Researcher: A phenylalanine on one of the target's helices lies beside a strand that the binder pairs with, and it meets several binder side chains there. The target is a DUF2158 domain-containing protein, or possibly one domain of it, and the binder is a 94-residue minibinder.

Target sequence: MSDPKLLDSKNQVVALGDIVRVVTLSKKFIKSFPEEERILIESMIGNFFKVMAIDEEGQPCVMREWHDEHGLLQTHVIALDPEEMEKI

Starting binder: MRELIERVRERAYRIAREDGDPEGIRAPWILRRDEETGEARYIAAIADSERRRIYIIDLEREEVYEVPYDGERLRELSPRELASIVFEVLRELR

Predicted structure:
């Protein structure tokens, strides 16, 4: 079975536990975030993340944590499109 | 969408304070893509140990789903585990 949502930007199969580099994020996706979070989301570009889940629509997800201005731990679990990642 | 995000954060903070662990907020922001627009679709999950519930909040639809869960185990869930539970619930709703 072929699942195009599980391919990276080089047509490699991406599976749970793989390491991907976030090669780009769409401008519409980035602009969907509050301004305070946009810098954090943009900082993912060029960096490496472990695929920690496959979401309910079949997309690989990566996770990042940060501490907000109150010192509270916050988490993004972000589904990636094939063109946004490259399996390492 | 920003106002809803802030309300979810405030609820998560209140729950963590009631549990006596304000650093243990477990409110992952699950960010999916809208297939038509490419914009983020926000789903939040809040683990509430005292009420023995996981609240799954679809910010775009303004819908809340409640999932019963063992209160002591809720205090031990990682954000990864909580996200996995959310994905299982969402698959059943499809």
């Amino acid at each position: 079975m072929s699942d195009p949502k599980l391919l990276d930007s080089k047509n490699q199969v991406v599976a749970l536990g793989d390491i991907v580099r976030v090669v780009t994020l769409s401008k519409k996706f980035i602009k969907s975030f509050p301004e305070e979070e946009r810098i954090l989301i943009e900082s993912m570009i060029g960096n490496f993340f472990k695929v920690m889940a496959i979401d309910e629509e079949g997309q690989p997800c990566v996770m990042r944590e940060w501490h907000d201005e109150h010192g509270l731990l916050q988490t993004h679990v972000i589904a990636l499109d094939p063109e946004e990642m490259e399996k390492i | 969408m920003r106002e809803l995000i802030e309300r979810v954060r405030e609820r998560a903070y209140r729950i963590a304070r009631e549990d006596g662990d304000p650093e243990g907020i477990r409110a992952p922001w699950i960010l999916r893509r809208d297939e038509e627009t490419g914009e983020a679709r926000y789903i939040a999950a809040i683990a509430d140990s005292e009420r023995r519930r996981i609240y799954i909040i679809d910010l775009e639809r303004e819908e809340v789903y409640e999932v019963p869960y063992d209160g002591e185990r809720l205090r031990e869930l990682s954000p990864r585990e909580l996200a996995s539970i959310v994905f299982e619930v969402l698959r059943e709703l499809r």

Modeller: That residue is the target's Phe29. All the structures and binding outcomes here are computed estimates, and none has been measured.

Researcher: The starting design is our reference until a variant beats it. Binder Phe87, in the third helix, rests on target Ala53, Asp55, Cys61 and Val77. Would phenylalanine 87 to lysine be a step backward?

Modeller: Yes, predicted binding worsens sharply. The variant has no reliable docked position, so its contacts are unknown. A charged, flexible chain is probably a poor substitute for a ring on this largely nonpolar patch.

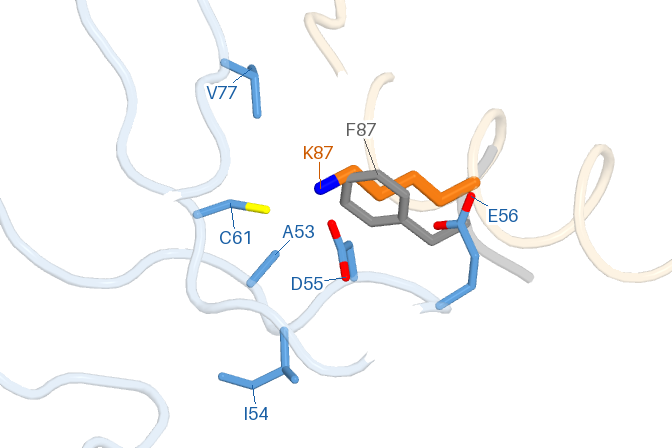
Phenylalanine 87 to lysine near target Ala53, Asp55, Cys61 and Val77, with the old side chain gray, the new one orange and target residues blue. Each close-up shows one of several predicted models, with close polar atoms joined by dashes; the text counts only contacts that most of the models share.

Researcher: Binder Arg33, in the first strand, lies against target Phe29 and forms salt bridges with Asp81 and Glu84. Does arginine 33 to asparagine strengthen the hold?

Modeller: No, predicted binding gets weaker, and the placement becomes uncertain. Asparagine is short and neutral, so it presumably gives up both the charge pairing and the reach along the ring.

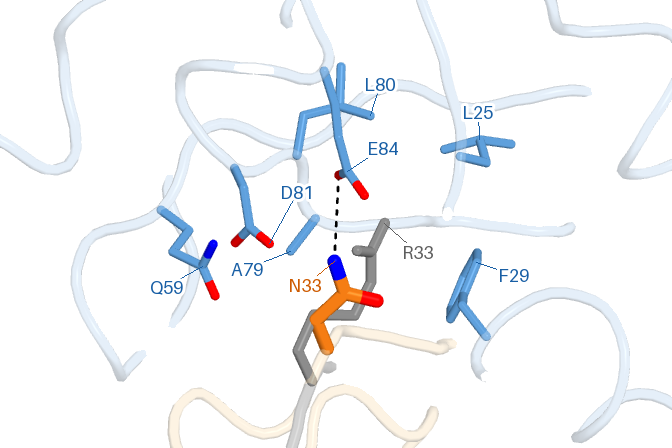
Arginine 33 to asparagine near target Phe29, Asp81 and Glu84.

Researcher: Next door, binder Arg32 pairs with target Glu56 and Glu57, while Pro79 in the third helix touches target Thr75. With arginine 32 to tyrosine and proline 79 to alanine, would binding get stronger?

Modeller: No, it is predicted to weaken greatly, with no dependable complex. Losing a positive charge beside an acidic loop is a plausible cause, but the proline change could matter too.

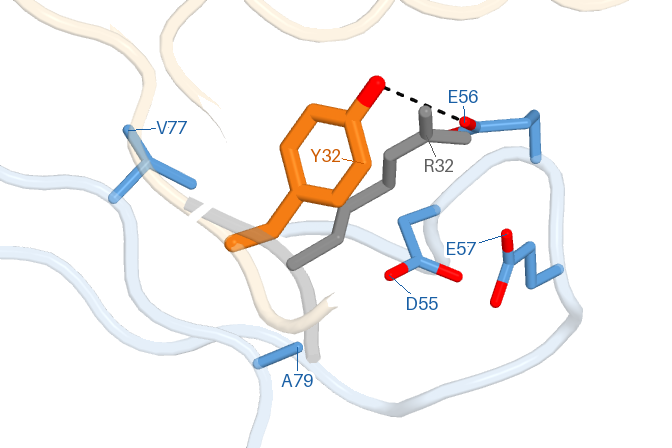
Arginine 32 to tyrosine near target Asp55, Glu56 and Glu57.

Researcher: Binder Arg80, in the third helix, leans on target Met52 and hydrogen-bonds to its backbone. Does the arginine 80 to phenylalanine variant hold on more tightly?

Modeller: Seemingly not; its predicted grip stays similar. The ring covers target Met52 and Met63, so added nonpolar contact may offset the lost hydrogen bond.

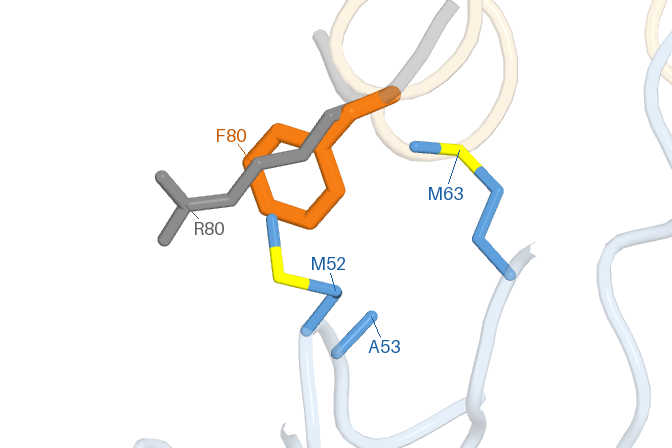
Arginine 80 to phenylalanine near target Met52 and Met63.

Researcher: Binder Leu31 nestles among target Phe29, Phe33, His76 and Ile78, and its backbone pairs with Val77 and Ala79. Does leucine 31 to methionine, with arginine 32 to tyrosine at the acidic loop, enhance affinity?

Modeller: No, predicted affinity is diminished, and the docking is unclear. Both variants carrying Tyr32 fall behind, which casts suspicion on it, though neither tests it alone.

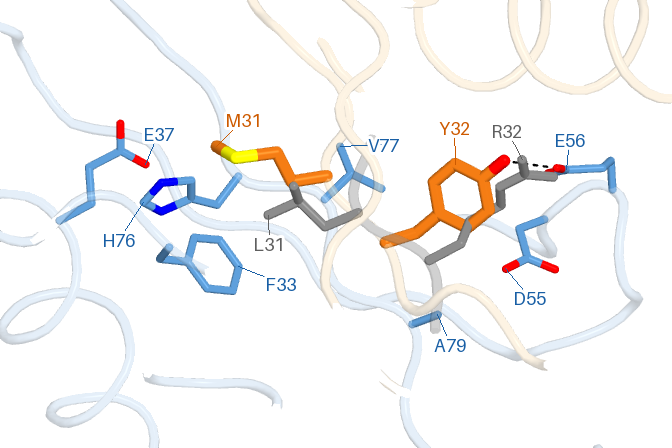
Leucine 31 to methionine and arginine 32 to tyrosine near target Phe33, Glu56 and His76.

Researcher: Binder Ala40, in the second strand, sits against target Phe29 and makes a backbone hydrogen bond to Ser32. Is alanine 40 to glutamine worth it?

Modeller: Probably not; binding is predicted to fall. No trustworthy arrangement emerges, but a longer polar chain may not fit so close to the target helix.

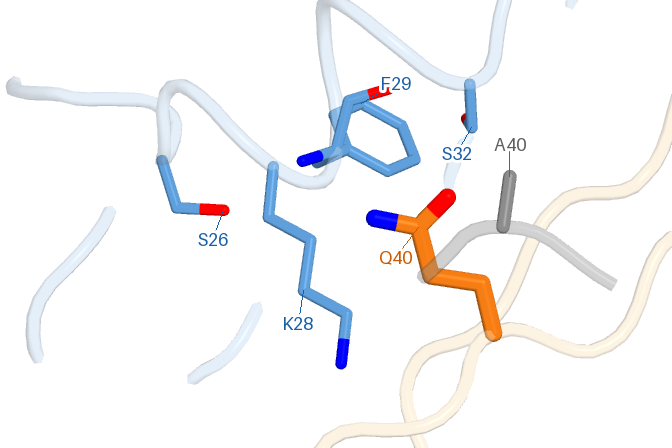
Alanine 40 to glutamine near target Phe29 and Ser32.

Researcher: Binder Ile30, in the first strand, only grazes target Val77, and Leu90 in the third helix contacts target Glu56. Would isoleucine 30 to serine plus leucine 90 to phenylalanine be a setback?

Modeller: Yes, a large predicted one, with no settled binding position. Serine could undermine the pairing strand, or the new ring could crowd its surroundings; the pair leaves that open.

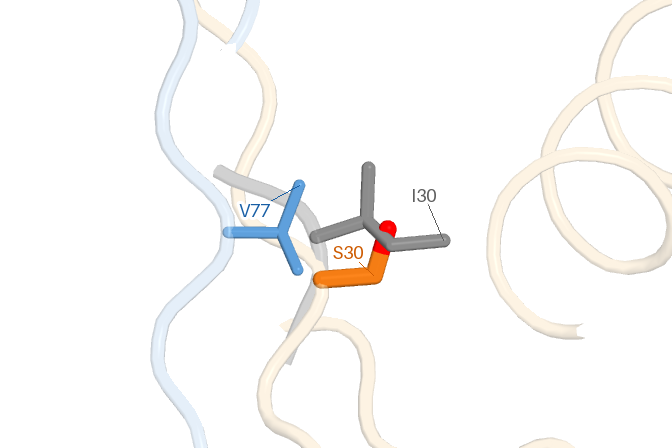
Isoleucine 30 to serine near target Val77.

Researcher: Back to binder Arg32 at the acidic loop and Phe87 on the patch around target Ala53. Do arginine 32 to histidine and phenylalanine 87 to glutamate strengthen the hold?

Modeller: No, modelled binding gets far weaker, and the pose is unreliable. Histidine is mostly neutral, and glutamate would bring negative charge near target Asp55. Either could hurt.

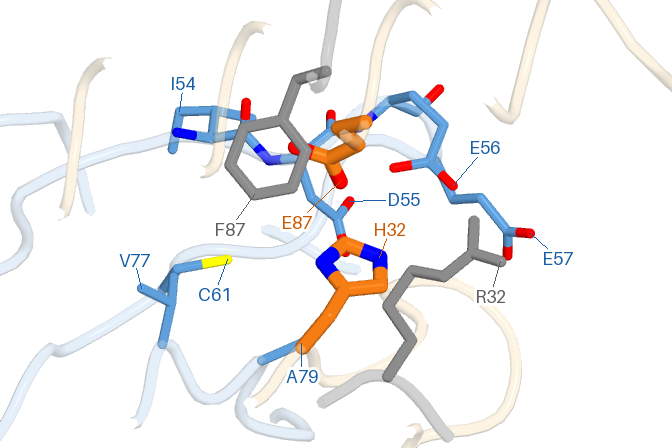
Phenylalanine 87 to glutamate and arginine 32 to histidine, laid onto the earlier pose near target Asp55, Glu56 and Glu57.

Researcher: Binder Pro28, in the first strand, just brushes target Thr75 and Val77. If the binder carried proline 28 to methionine, would binding get stronger?

Modeller: Yes, it is predicted to get much stronger, and this becomes the reference. Met28 lies across both residues, and binder Ala27 gains a backbone hydrogen bond with target Thr75. Proline lacks a backbone NH and fits strands poorly, so replacing it likely improves the pairing as well as the packing. Binder Arg41 also gains a salt bridge with target Glu57, while Pro79 loses target Thr75 and Phe87 loses target Cys61.

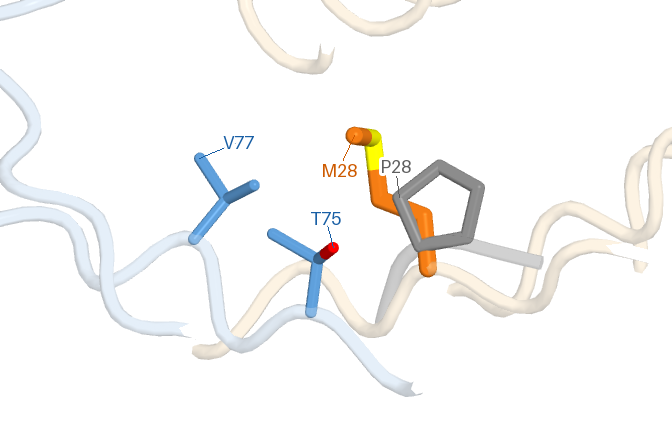
Proline 28 to methionine near target Thr75 and Val77.

Researcher: Binder Ile5, in the first helix, touches target Pro34, and Ala27 has that backbone bond. With isoleucine 5 to leucine and alanine 27 to glutamate, does it hold more tightly?

Modeller: Seemingly not; the computed grip is similar. Glu27 keeps the backbone bond and adds packing and a hydrogen bond with target Gln74. Leu5 makes no lasting contact, and binder Arg9 loses its salt bridge with target Glu37, so gains and losses may cancel.

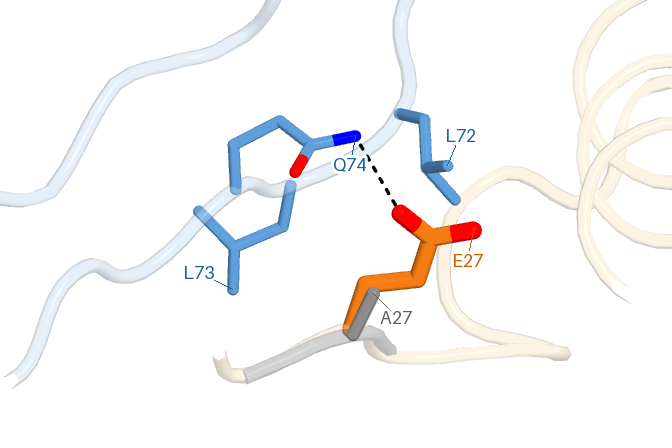
Alanine 27 to glutamate near target Leu72, Leu73 and Gln74.

Researcher: Does isoleucine 5 to arginine, at that same contact with target Pro34, enhance affinity over the reference?

Modeller: No, predicted affinity is comparable. Arg5 finds no stable partner, which suggests the isoleucine's contact contributes little.

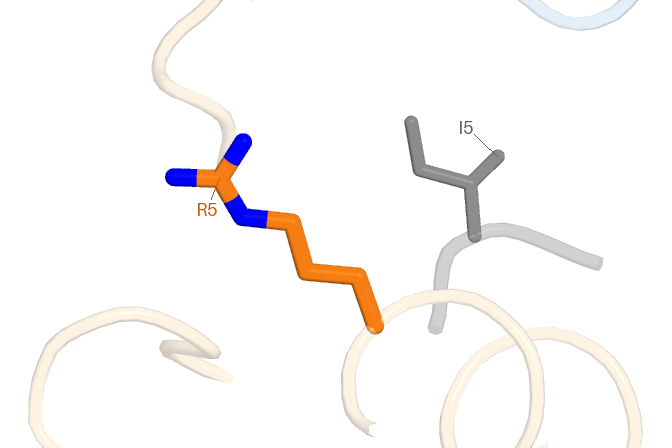
Isoleucine 5 to arginine, with the old binder laid onto the new pose and no target residue close enough to draw.

Researcher: Binder Ile30 now presses on target Val77, and Tyr42 in the second strand meets target Phe33 and hydrogen-bonds to Glu37. Are isoleucine 30 to aspartate and tyrosine 42 to histidine worth it?

Modeller: Probably not; predicted binding falls steeply, and no convincing complex forms. Aspartate would put a charge against a valine, and histidine offers a smaller, more polar ring. Both variants with a polar residue 30 fare badly, but each carries another mutation.

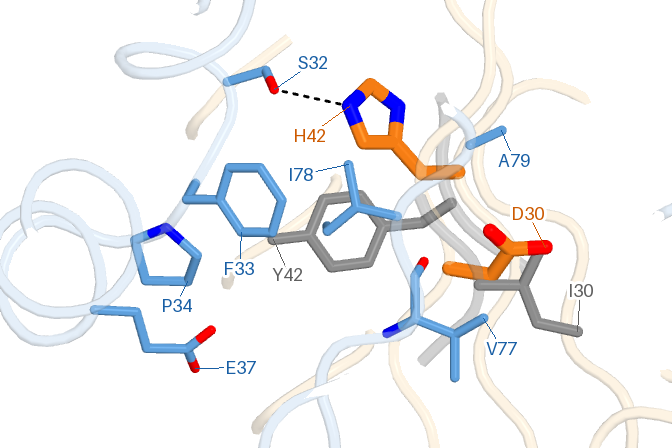
Tyrosine 42 to histidine and isoleucine 30 to aspartate near target Phe33, Glu37 and Val77.

Researcher: Would isoleucine 5 to phenylalanine, again by target Pro34, be a step backward?

Modeller: No, the prediction is more like standing still. The ring reaches target Pro34 and Glu37, and binder Met1 picks up target Ser32. This position seems peripheral, since making or losing contact changes little.

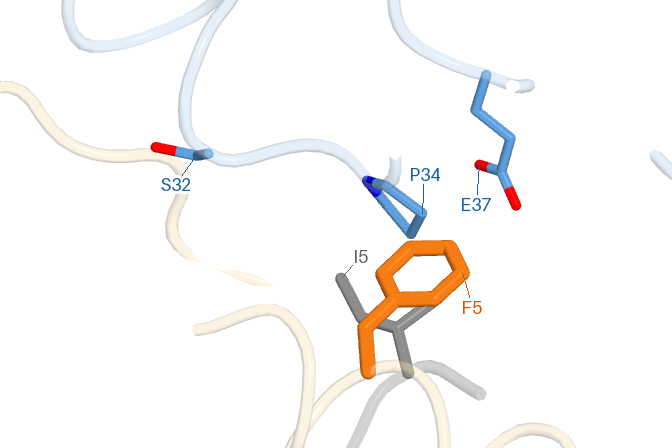
Isoleucine 5 to phenylalanine near target Ser32, Pro34 and Glu37.

Researcher: Binder Leu31 still sits among target Phe29, Phe33, His76 and Ile78. Does leucine 31 to isoleucine strengthen the hold?

Modeller: Yes, it strengthens predicted binding and joins Met28 in the reference. Ile31 keeps the same partners and backbone bonds, and binder Tyr42 loses its bond to target Glu37, so the contacts don't explain the gain. Isoleucine's preference for strands may help.

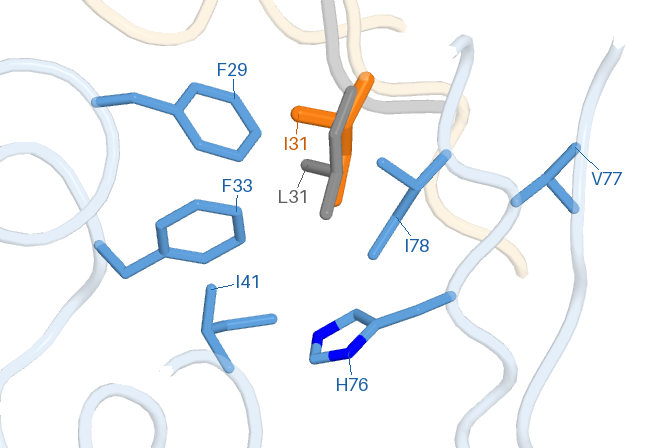
Leucine 31 to isoleucine near target Phe29, Phe33, His76 and Ile78.

Researcher: Binder Phe87 now rests on target Ala53 and Asp55, and the terminal Arg94 hydrogen-bonds to the backbone of target Glu56. With phenylalanine 87 to tryptophan and arginine 94 to lysine, would binding get stronger?

Modeller: No, it is expected to weaken instead. Trp87 also reaches target Cys61 and Val77, but Lys94 holds nothing consistently, and binder Glu39, Ala40 and Leu90 each lose a contact. The bulkier ring may shift the binder, though the lysine could equally be responsible.

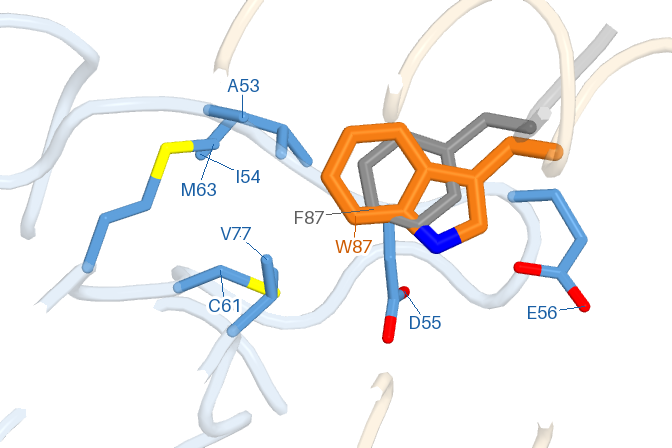
Phenylalanine 87 to tryptophan near target Ala53, Asp55, Cys61 and Val77.

Researcher: On that same patch, does the phenylalanine 87 to leucine variant hold on more tightly?

Modeller: Seemingly not; its predicted grip loosens. Leu87 keeps target Asp55 but loses Ala53, and new contacts from binder Arg91 and Arg94 don't compensate. Being nonpolar appears insufficient here without the ring's size and shape.

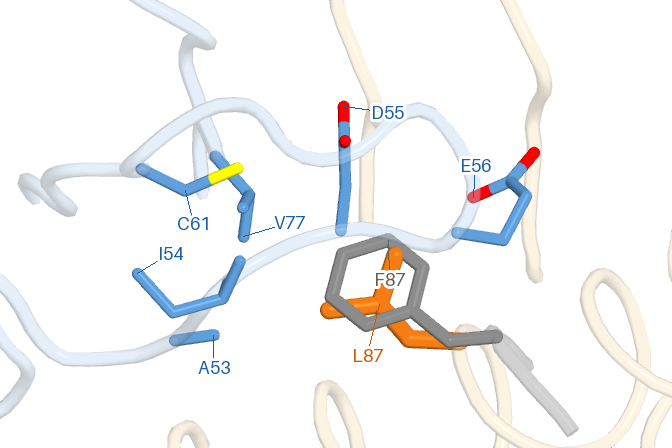
Phenylalanine 87 to leucine near target Ala53 and Asp55.

Researcher: In the first strand, binder Arg26 hardly reaches target Leu73, and Ala27 pairs through its backbone with target Leu73 and Thr75. Do arginine 26 to glutamine and alanine 27 to leucine enhance affinity?

Modeller: Yes, predicted affinity is enhanced, and both enter the reference. Gln26 settles against target Leu73, while Leu27 keeps the backbone bonds and covers target Leu72 and Gln74. Binder Ile25 and Pro79 regain target Leu72 and Thr75. Closer packing along the paired strands probably helps, though neither mutation can be credited alone.

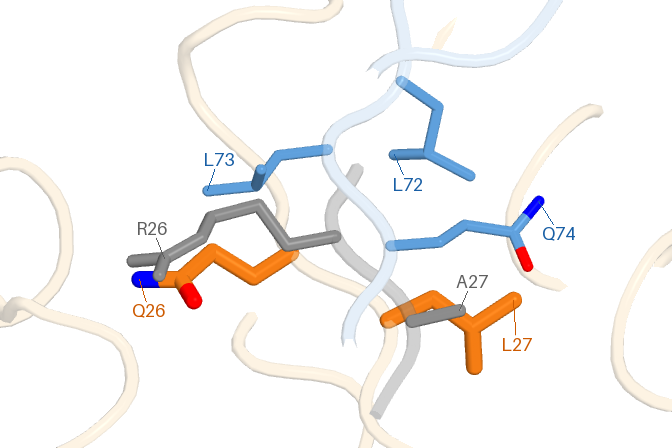
Alanine 27 to leucine and arginine 26 to glutamine near target Leu72, Leu73 and Gln74.

Researcher: Binder Ile25 touches target Leu72 at the start of that strand. Is isoleucine 25 to valine worth it?

Modeller: Not for binding; no change is expected. Val25 still touches Leu72, so the extra methyl group seems dispensable.

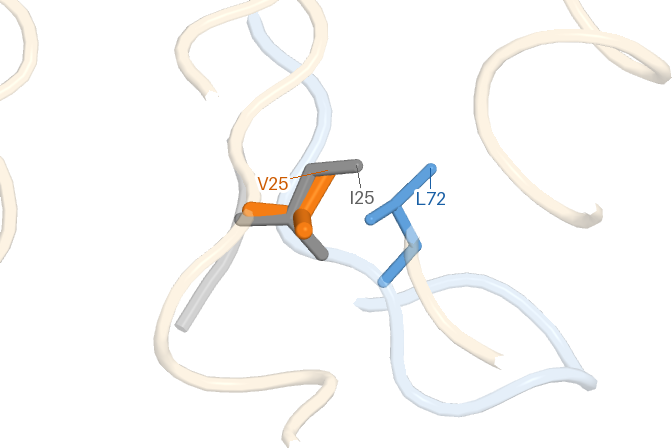
Isoleucine 25 to valine near target Leu72.

Researcher: Binder Pro22, in a loop, skims target His70, Gly71 and Leu72, and Arg80 still bonds to target Met52. Would proline 22 to valine with arginine 80 to glutamine be a step backward?

Modeller: No, predicted binding stands about still. Val22 lies against target Gly71 and Leu72, and Gln80 stays on Met52 without the hydrogen bond. As with Phe80, that bond looks expendable.

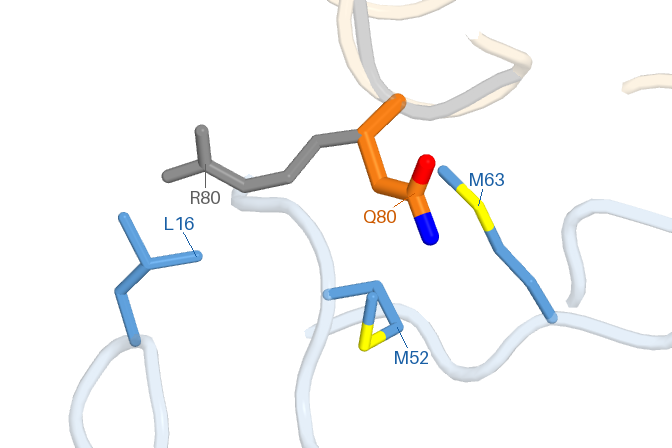
Arginine 80 to glutamine near target Leu16, Met52 and Met63.

Researcher: Which design comes out best overall?

Modeller: The reference carrying Gln26, Leu27, Met28 and Ile31. Its interface is confidently modelled, and its predicted binding is far better than the starting design's.

Final binder: MRELIERVRERAYRIAREDGDPEGIQLMWIIRRDEETGEARYIAAIADSERRRIYIIDLEREEVYEVPYDGERLRELSPRELASIVFEVLRELR

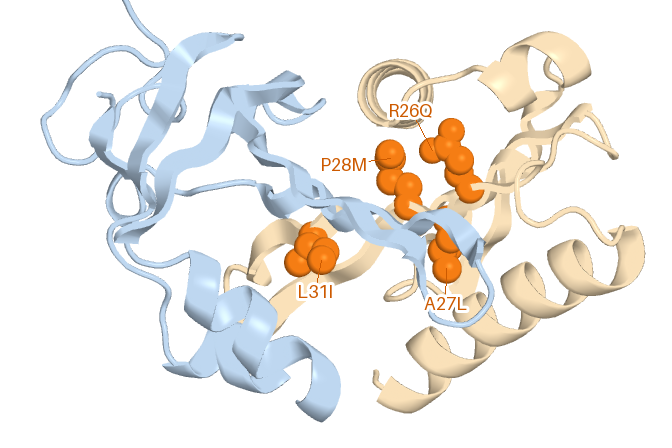
The whole final complex, with the target pale blue, the binder pale orange and the side chains that differ from the start as orange spheres.

Researcher: So what does this target want from a binder?

Modeller: The predictions favor a regular strand paired with target Leu73 through Ala79. Along it, they favor methionine over proline at binder position 28, isoleucine at 31 facing the target's phenylalanines, and glutamine and leucine together at 26 and 27. They also favor Arg33 near target Glu84, a small residue at 40 against target Phe29, and phenylalanine at 87 over target Ala53 and Asp55.

Evidence from paired mutations supports, less firmly, keeping binder position 30 nonpolar and Arg32 at the acidic loop. Binder positions 5, 25 and 80 tolerate the substitutions tried, with no predicted gain. The changes to avoid are a charged or smaller side chain at 87, a longer polar one at 40, and loss of the arginines facing the target's acidic residues from the pairing strand.